The target is a DUF1934 domain-containing protein from Eubacteriales.

Target sequence: MKKKDVFISIIGKQITNDDSETSELYTNGTFYKQNDCYYIAYDETEASGFEGSRTVVKVSGSDKVIMMRSGSASSHLIMENNRRCVGQYGIDKGQLFIGVTTEEISNQLDEDGGKLYFRYQLDLNAKNISTNEVFITVQDR

Starting nanobody (numbered sequentially along the chain): QVQLVESGGALVQPGGSLRLSCAASGFTIKKRIMRWYRQAPGKEREWVAGMYIRLSLTSYEDSVKGRFTISRDDARNTVYLQMNSLKPEDTAVYYCNVYMGKEYWGQGTQVTVSS

Backbone model:
């Protein structure tokens, strides 16, 4: 499958101890399949607060999602069913290792696009930081 | 227009404490990684601490770990650096920083640790 120019909608919901927040990003990006995994790639904008970063979401069936951000901000989050994975946040020259516990992955993507949903919790040393939901829609342009 | 304004720098004795403030305008700090840097006379500017504001995730340069604490007040759109157990080698101009497509810097606030 060749890389396709697509329209991407990303809705993120994040609940912390202090509040909850919903973010919405509507952008153009690329969508492709490689080694039986779907890839959704896009540049962050001011709307997300990570302008100057690029995000790639790699999806393997309904079992695993890897969300990678690089550039001005960096992170590497691994969501796997039935596992607590160790993810990483970069804060300038410092790195933090963070726990990622996946609650749900729903993959309704095919080669024409579709929908991806996942929900996970972040922790630092077993102390809950946030609960996160991500809704991604991929459409041909 | 994006602005960062540091304040709170002062002359203090070794072992003392000081709290720096960085008031931000023209953007909301909530979704940002906010950073503190410092520059001592004749040295390059060096990273001191950073905070991913929304998640309250912090990281520190080794020489300040356990002594400095970064925090924020979202309502005032302000980031703080609490500096405890100050040493003469902490003497520097302290700068607040954010990256939003390019680097934005404040004008700095002078911290002097001397007996």

Every structure and every effect on binding described here is computed, not measured.

## Candidate 1: Tyr52Ile

Binder Tyr52, in CDR2, rests against target Phe50 and Tyr89. Versus the starting design, our first parent sequence, the Tyr52Ile variant is predicted to be an equally good binder. Isoleucine keeps target Tyr89 and trades Phe50 for Ile91, so one hydrophobic contact seems to compensate for another. The parent stays.

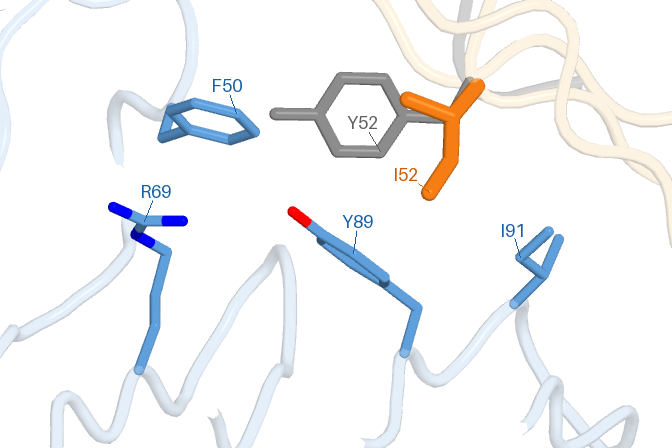
Tyr52Ile beside target Phe50, Tyr89 and Ile91, with the old side chain gray, the new one orange and target residues blue. Throughout, dashed lines are the polar contacts of just the one model drawn; the description keeps to bonds found in a majority of the models.

## Candidate 2: Leu57Gly

Binder Leu57, also in CDR2, lies against target Tyr89, Leu96 and Ile98. Carrying Leu57Gly, the binder forms a predicted interaction far weaker than that of the parent sequence. No reliable binding arrangement emerges. Glycine has no side chain to cover this hydrophobic patch, and it may also loosen the loop.

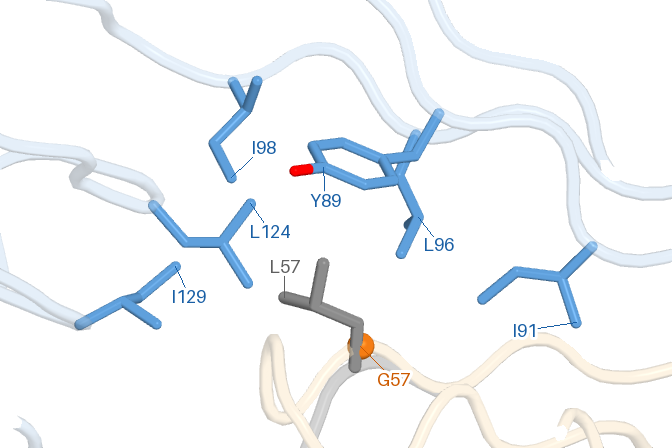
Leu57Gly with target Tyr89, Leu96 and Ile98.

## Candidate 3: Tyr52Phe and Tyr99His

Binder Tyr52 contacts target Phe50 and Tyr89, while Tyr99 in CDR3 touches target Ser72. With both replacements, the binder is expected to bind just as before. The new rings keep the same partners, suggesting that neither tyrosine hydroxyl matters much. The parent is retained.

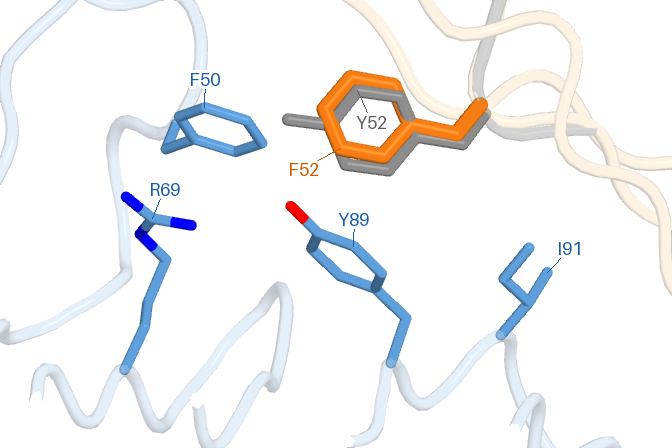
Tyr52Phe with target Phe50 and Tyr89.

## Candidate 4: Lys30Arg and Tyr52Leu

Binder Lys30, in CDR1, forms a salt bridge with target Asp19, and Tyr52 meets target Phe50 and Tyr89. This variant is predicted to bind about as well as the parent sequence, which remains in place. Arg30 reaches both Asp19 and Glu21 on the target, and Leu52 keeps the tyrosine's partners. Other contacts come and go, including a lost hydrogen bond from binder Trp47 to target Asp92. Position 52 apparently needs no aromatic ring.

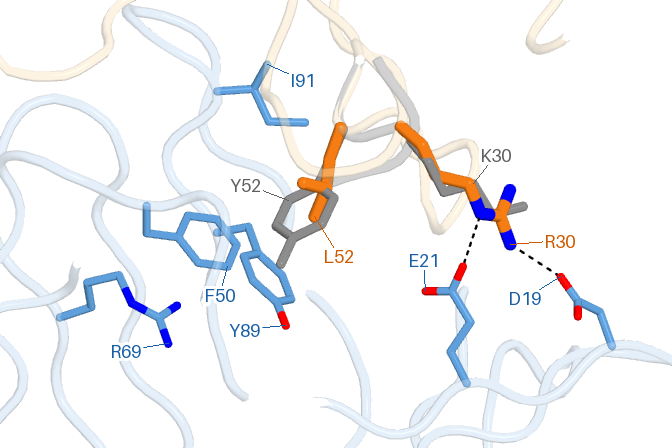
Lys30Arg and Tyr52Leu with target Asp19, Glu21, Phe50 and Tyr89.

## Candidate 5: Lys31Asn and Arg54Ser

Binder Lys31 pairs with target Glu21 and hydrogen-bonds to the Ala47 backbone. Binder Arg54 hydrogen-bonds to target Gln14 and forms salt bridges with Asp19 and Glu21. Carrying both replacements, the binder forms a predicted interaction that roughly matches the parent's, and neither is kept.

Asn31 touches target Phe50, while Ser54 finds no lasting partner. The binder shifts, so that its Lys30 switches from target Asp19 to Glu21 and its Ile33 meets target Tyr89 and Leu96. This rearrangement may offset the lost salt bridges.

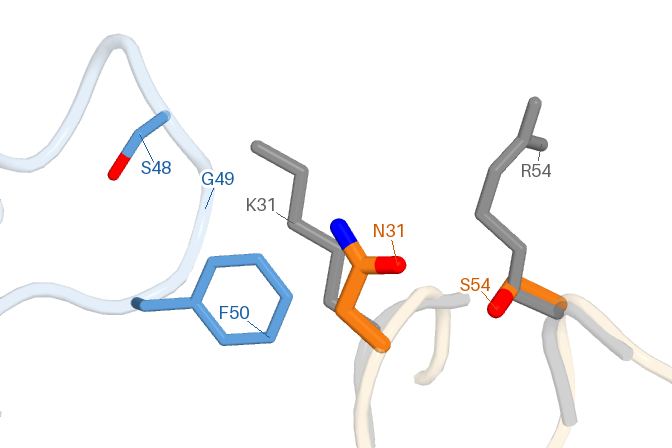
Lys31Asn and Arg54Ser with target Ser48, Gly49 and Phe50.

## Candidate 6: Ile33Val and Arg54Pro

Binder Ile33, in CDR1, only grazes target Ala73, Gly90 and Ile91, whereas Arg54 engages target Gln14, Asp19 and Glu21. With these replacements, the binder is expected to bind far less avidly. Its placement becomes uncertain. Proline removes a charge and constrains the CDR2 backbone, and valine shortens an already marginal contact, so either could contribute.

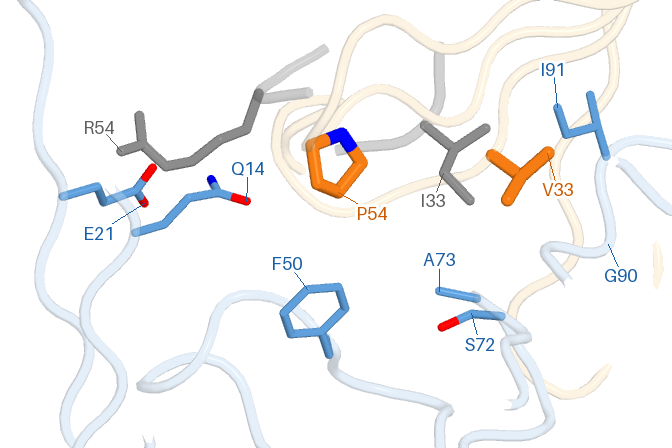
Ile33Val and Arg54Pro with target Gln14, Glu21, Ala73 and Ile91.

## Candidate 7: Arg32Asp and Gly101Arg

Binder Arg32 hydrogen-bonds to the backbone of target Gly49, and Gly101 in CDR3 brushes target Glu51. Versus the parent sequence, this variant is predicted to be the weaker binder. No dependable complex is modelled. Aspartate may be repelled by nearby target Glu46, or arginine may crowd the space around position 101.

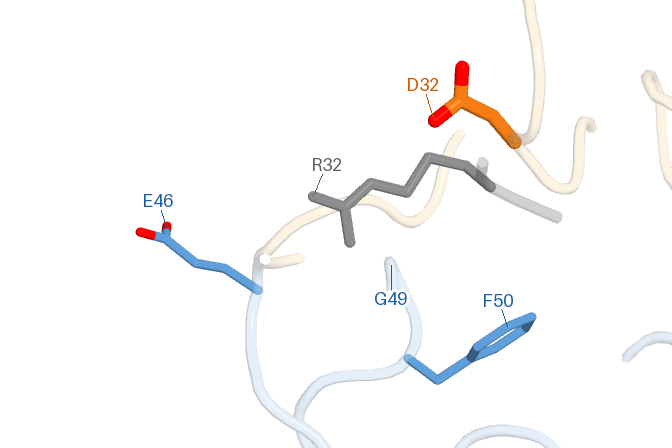
Arg32Asp with target Glu46, Gly49 and Phe50.

## Candidate 8: Arg54Ser and Leu55Ile

Binder Arg54 engages target Gln14, Asp19 and Glu21, and its neighbour Leu55 sits against target Gln14, Tyr89 and Ile129. Carrying this pair, the binder forms a much weaker predicted interaction, with no settled orientation. Ser54 is tolerated in candidate 5, albeit alongside Asn31, so suspicion falls on Ile55. Isoleucine branches closer to the backbone than leucine and may fit this site poorly.

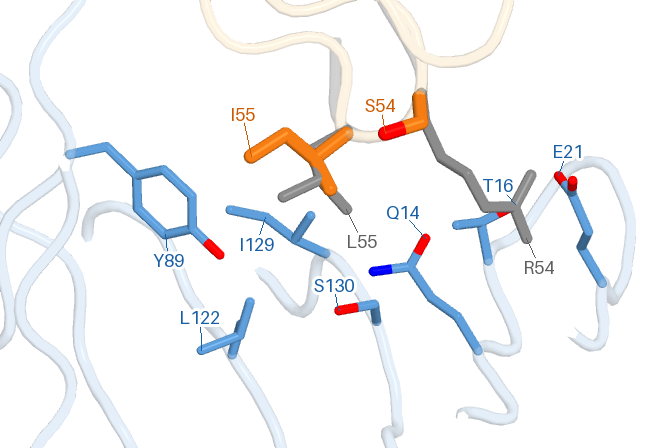
Arg54Ser and Leu55Ile with target Gln14, Glu21, Tyr89 and Ile129.

## Candidate 9: Leu55Phe and Ser59Tyr

Binder Leu55 contacts target Gln14, Tyr89 and Ile129, while Ser59 in CDR2 touches target Ile91. With both replacements, the binder is expected to bind much less avidly. The modelling cannot place it with confidence. Both side chains grow, so crowding is plausible at either position.

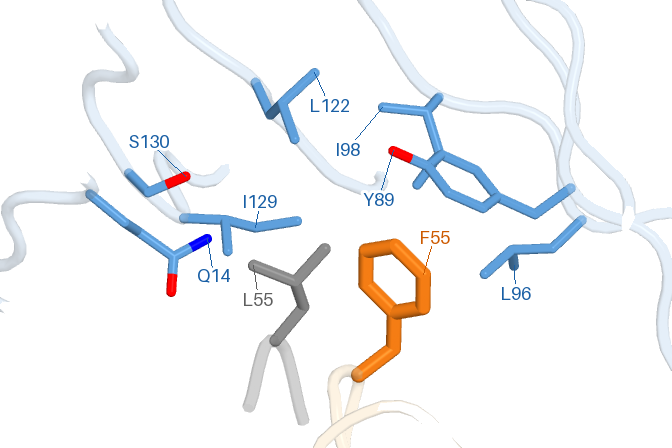
Leu55Phe with target Gln14, Tyr89 and Ile129.

## Candidate 10: Tyr52Val and Arg54Tyr

Binder Tyr52 lies against target Phe50 and Tyr89, and Arg54 reaches target Gln14, Asp19 and Glu21. This variant is predicted to be a far weaker binder than the parent sequence, and its docking is unresolved. Valine may be too short where isoleucine, leucine and phenylalanine suffice. Alternatively, a bulky neutral ring may not suit the arginine's polar surroundings.

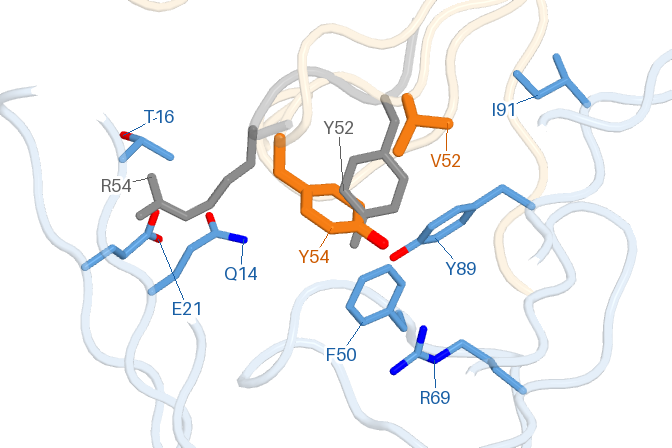
Tyr52Val and Arg54Tyr with target Gln14, Glu21, Phe50 and Tyr89.

## Candidate 11: Arg35Tyr and Leu55His

Binder Arg35, in CDR1, leans against target Asp92, and Leu55 against target Gln14, Tyr89 and Ile129. Carrying these replacements, the binder forms a predicted interaction far weaker than the parent's. No trustworthy arrangement appears. Histidine brings a polar ring to a largely hydrophobic site, while tyrosine removes a positive charge beside an aspartate. Their effects cannot be separated.

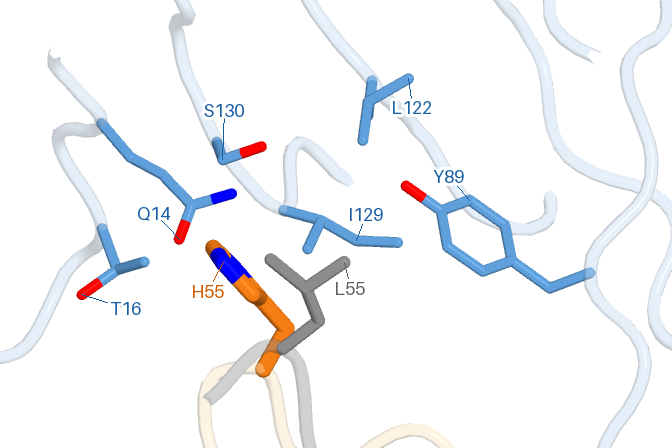
Leu55His with target Gln14, Tyr89 and Ile129.

## Candidate 12: Tyr52Ile and Ser59Thr

Binder Tyr52 touches target Phe50 and Tyr89, and Ser59 touches only target Ile91. With both replacements, the binder is predicted to bind more avidly, and this candidate becomes the parent sequence.

Ile52 again contacts target Tyr89 and Ile91. Thr59 keeps Ile91 and adds Gly94, Gln95 and Leu96, while binder Arg32 gains a salt bridge with target Glu46. Since Tyr52Ile alone changes little, the gain likely depends on threonine's extra methyl group filling space, perhaps in cooperation with Ile52.

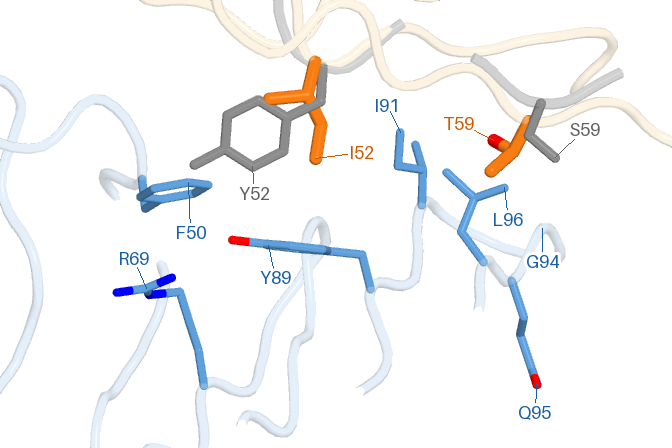
Tyr52Ile and Ser59Thr with target Tyr89, Ile91, Gly94, Gln95 and Leu96.

## Candidate 13: Ile33Trp

In the new parent sequence, binder Ile33 contacts target Phe50 and Ile91. Versus that parent, the Ile33Trp variant is predicted to be a far stronger binder, and it is carried forward.

Tryptophan keeps both partners and extends to target Ala73, Ser74 and Tyr89. Binder Arg32 exchanges its salt bridge with target Glu46 for a hydrogen bond to the Gly49 backbone, and binder Arg35 settles against target Ile91. This single replacement earns the credit, most likely because its broad ring covers hydrophobic surface that isoleucine cannot reach.

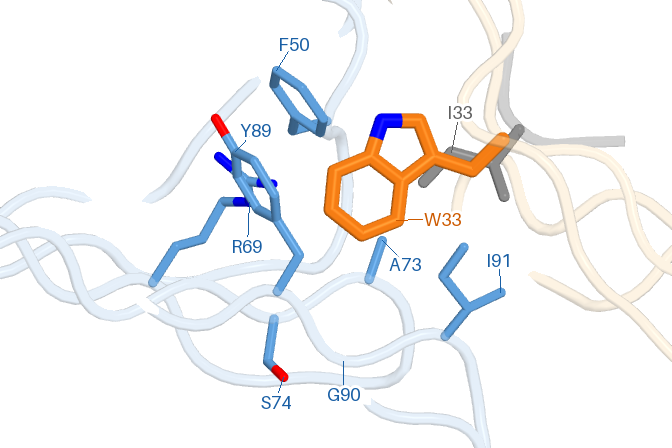
Ile33Trp with target Phe50, Ala73, Ser74, Tyr89 and Ile91.

## Candidate 14: Gly50Ser and Thr59Asn

Binder Gly50, in CDR2, skims target Ile91. Binder Thr59 contacts target Ile91, Gly94 and Leu96 and hydrogen-bonds to the Gln95 backbone. Carrying both replacements, the binder forms a predicted interaction much weaker than the parent's.

Ser50 touches target Ile91 and hydrogen-bonds to Asp92, but Asn59 retains only Ile91. Binder Arg32 also loses its bond to target Gly49. Losing threonine's close fit may be responsible, or serine may intrude where glycine leaves room. A new hydrogen bond is no guarantee of improvement.

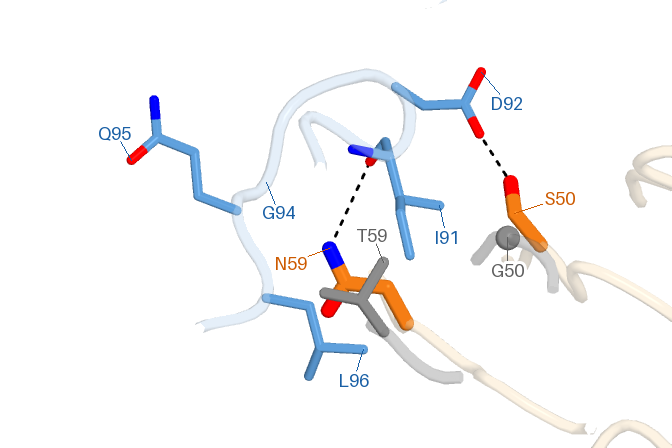
Gly50Ser and Thr59Asn with target Ile91, Asp92, Gly94, Gln95 and Leu96.

## Candidate 15: Arg54Tyr and Leu55Ile

Binder Arg54 still engages target Gln14, Asp19 and Glu21, and Leu55 rests against target Tyr89 and Ile129. With this pair, the binder is expected to bind far less avidly. No convincing complex forms, as in the earlier candidates containing either replacement. Trp33 apparently cannot make up for disturbing this part of CDR2.

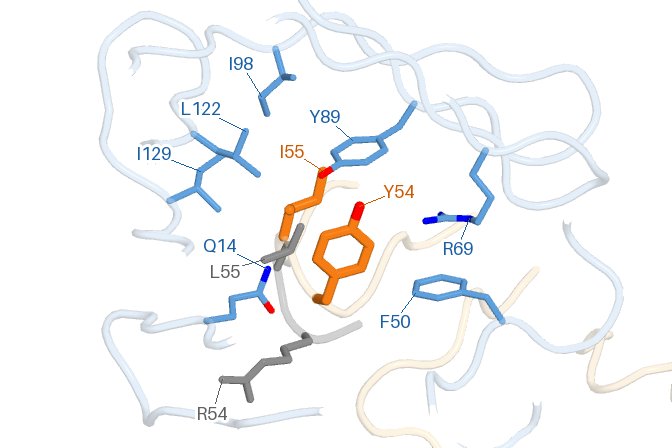
Arg54Tyr and Leu55Ile with target Gln14, Tyr89 and Ile129.

## Candidate 16: Ile53Val and Thr58Ala

In CDR2, binder Ile53 has no persistent target partner, and Thr58 only brushes target Leu96. Versus the parent sequence, this variant is predicted to be the stronger binder, and it becomes the new parent.

Val53 and Ala58 remain just as peripheral. Elsewhere, binder Arg72 gains a salt bridge with target Asp18, while binder Trp33 loses target Ser74 and binder Gly101 loses a backbone hydrogen bond to target Glu51. These contacts do not clearly explain the gain, which may reflect a subtle change in loop shape.

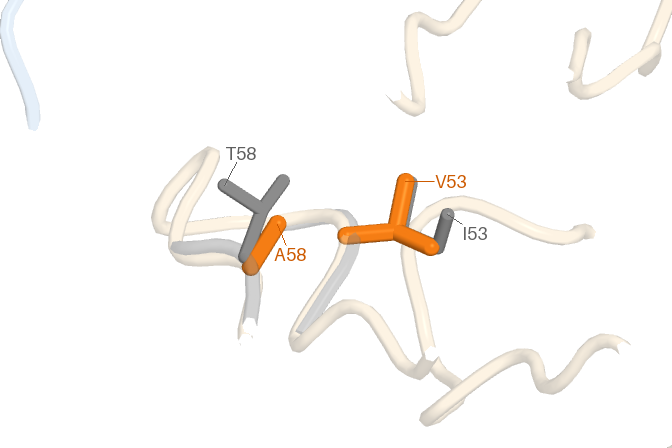
Ile53Val and Thr58Ala, with no target residue close enough to be drawn.

## Candidate 17: Arg32Lys and Leu55Asn

Binder Arg32 hydrogen-bonds to the target Gly49 backbone, and Leu55 contacts target Tyr89 and Ile129. Carrying these replacements, the binder forms a far weaker predicted interaction, and its position is poorly defined. Lysine preserves the charge, though not arginine's hydrogen-bonding geometry. Asparagine puts a polar amide against hydrophobic partners, which may be the greater cost.

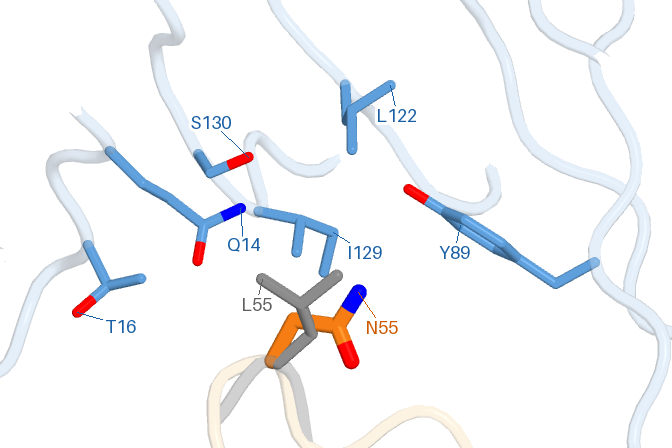
Leu55Asn with target Gln14, Tyr89 and Ile129.

## Candidate 18: Arg35Leu and Leu55Met

Binder Arg35 now hydrogen-bonds to the target Ser72 backbone and touches target Ile91, while Leu55 meets target Tyr89 and Ile129. With both replacements, the binder is expected to bind much less avidly. No credible docking results. The side chain of Leu35 cannot hydrogen-bond, and methionine, although hydrophobic, may not reproduce leucine's shape at position 55.

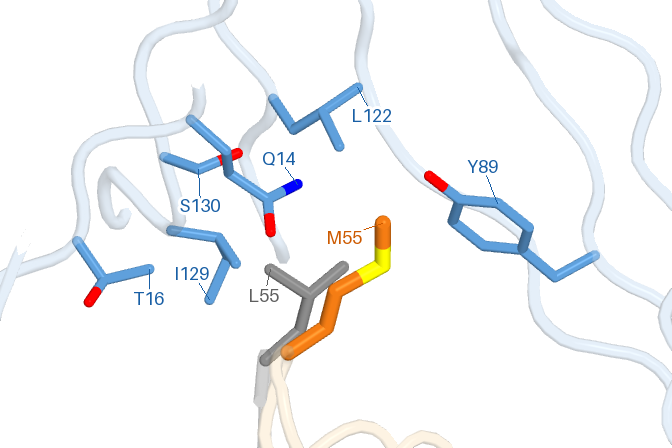
Leu55Met with target Tyr89, Leu122 and Ile129.

## What the predictions favor

The best design is candidate 16, which carries Ile33Trp, Tyr52Ile, Ile53Val, Thr58Ala and Ser59Thr. It is predicted to bind far better than the starting nanobody, through a confidently modelled interface.

Final sequence: QVQLVESGGALVQPGGSLRLSCAASGFTIKKRWMRWYRQAPGKEREWVAGMIVRLSLATYEDSVKGRFTISRDDARNTVYLQMNSLKPEDTAVYYCNVYMGKEYWGQGTQVTVSS

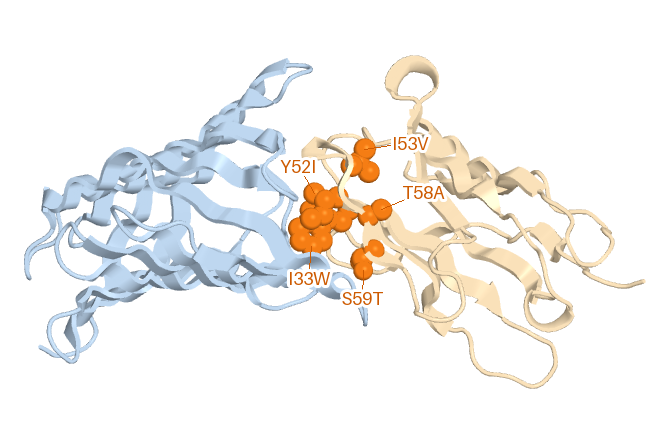
The final complex, with the target pale blue, the binder pale orange and side chains that differ from the start shown as orange spheres.

The predictions favor thorough coverage of the target's hydrophobic surface around Phe50, Tyr89, Ile91, Leu96, Ile98 and Ile129. On the binder, this means a large aromatic tryptophan at 33, a medium or large hydrophobic residue at 52, leucines at 55 and 57, and a compact threonine at 59. Smaller residues at 53 and 58 help as a pair, for unclear reasons.

Polar contacts surround this core. Binder Lys30, Arg54 and Arg72 complement target Asp18, Asp19 and Glu21, although Arg54 can give way to serine in one shifted arrangement. Binder Arg32 and Arg35 hold the target backbone, and framework Tyr37 and Trp47 meet the target's Asp92 loop.

The clearest thing to avoid is stripping the side chain from binder position 57. Every candidate that replaces Leu55, Arg32 or Arg35 also fares worse, as do those with proline or tyrosine at 54 and asparagine or tyrosine at 59. These replacements all come in pairs, so individual blame is uncertain, but the predictions favor leaving those positions as they stand in the final design.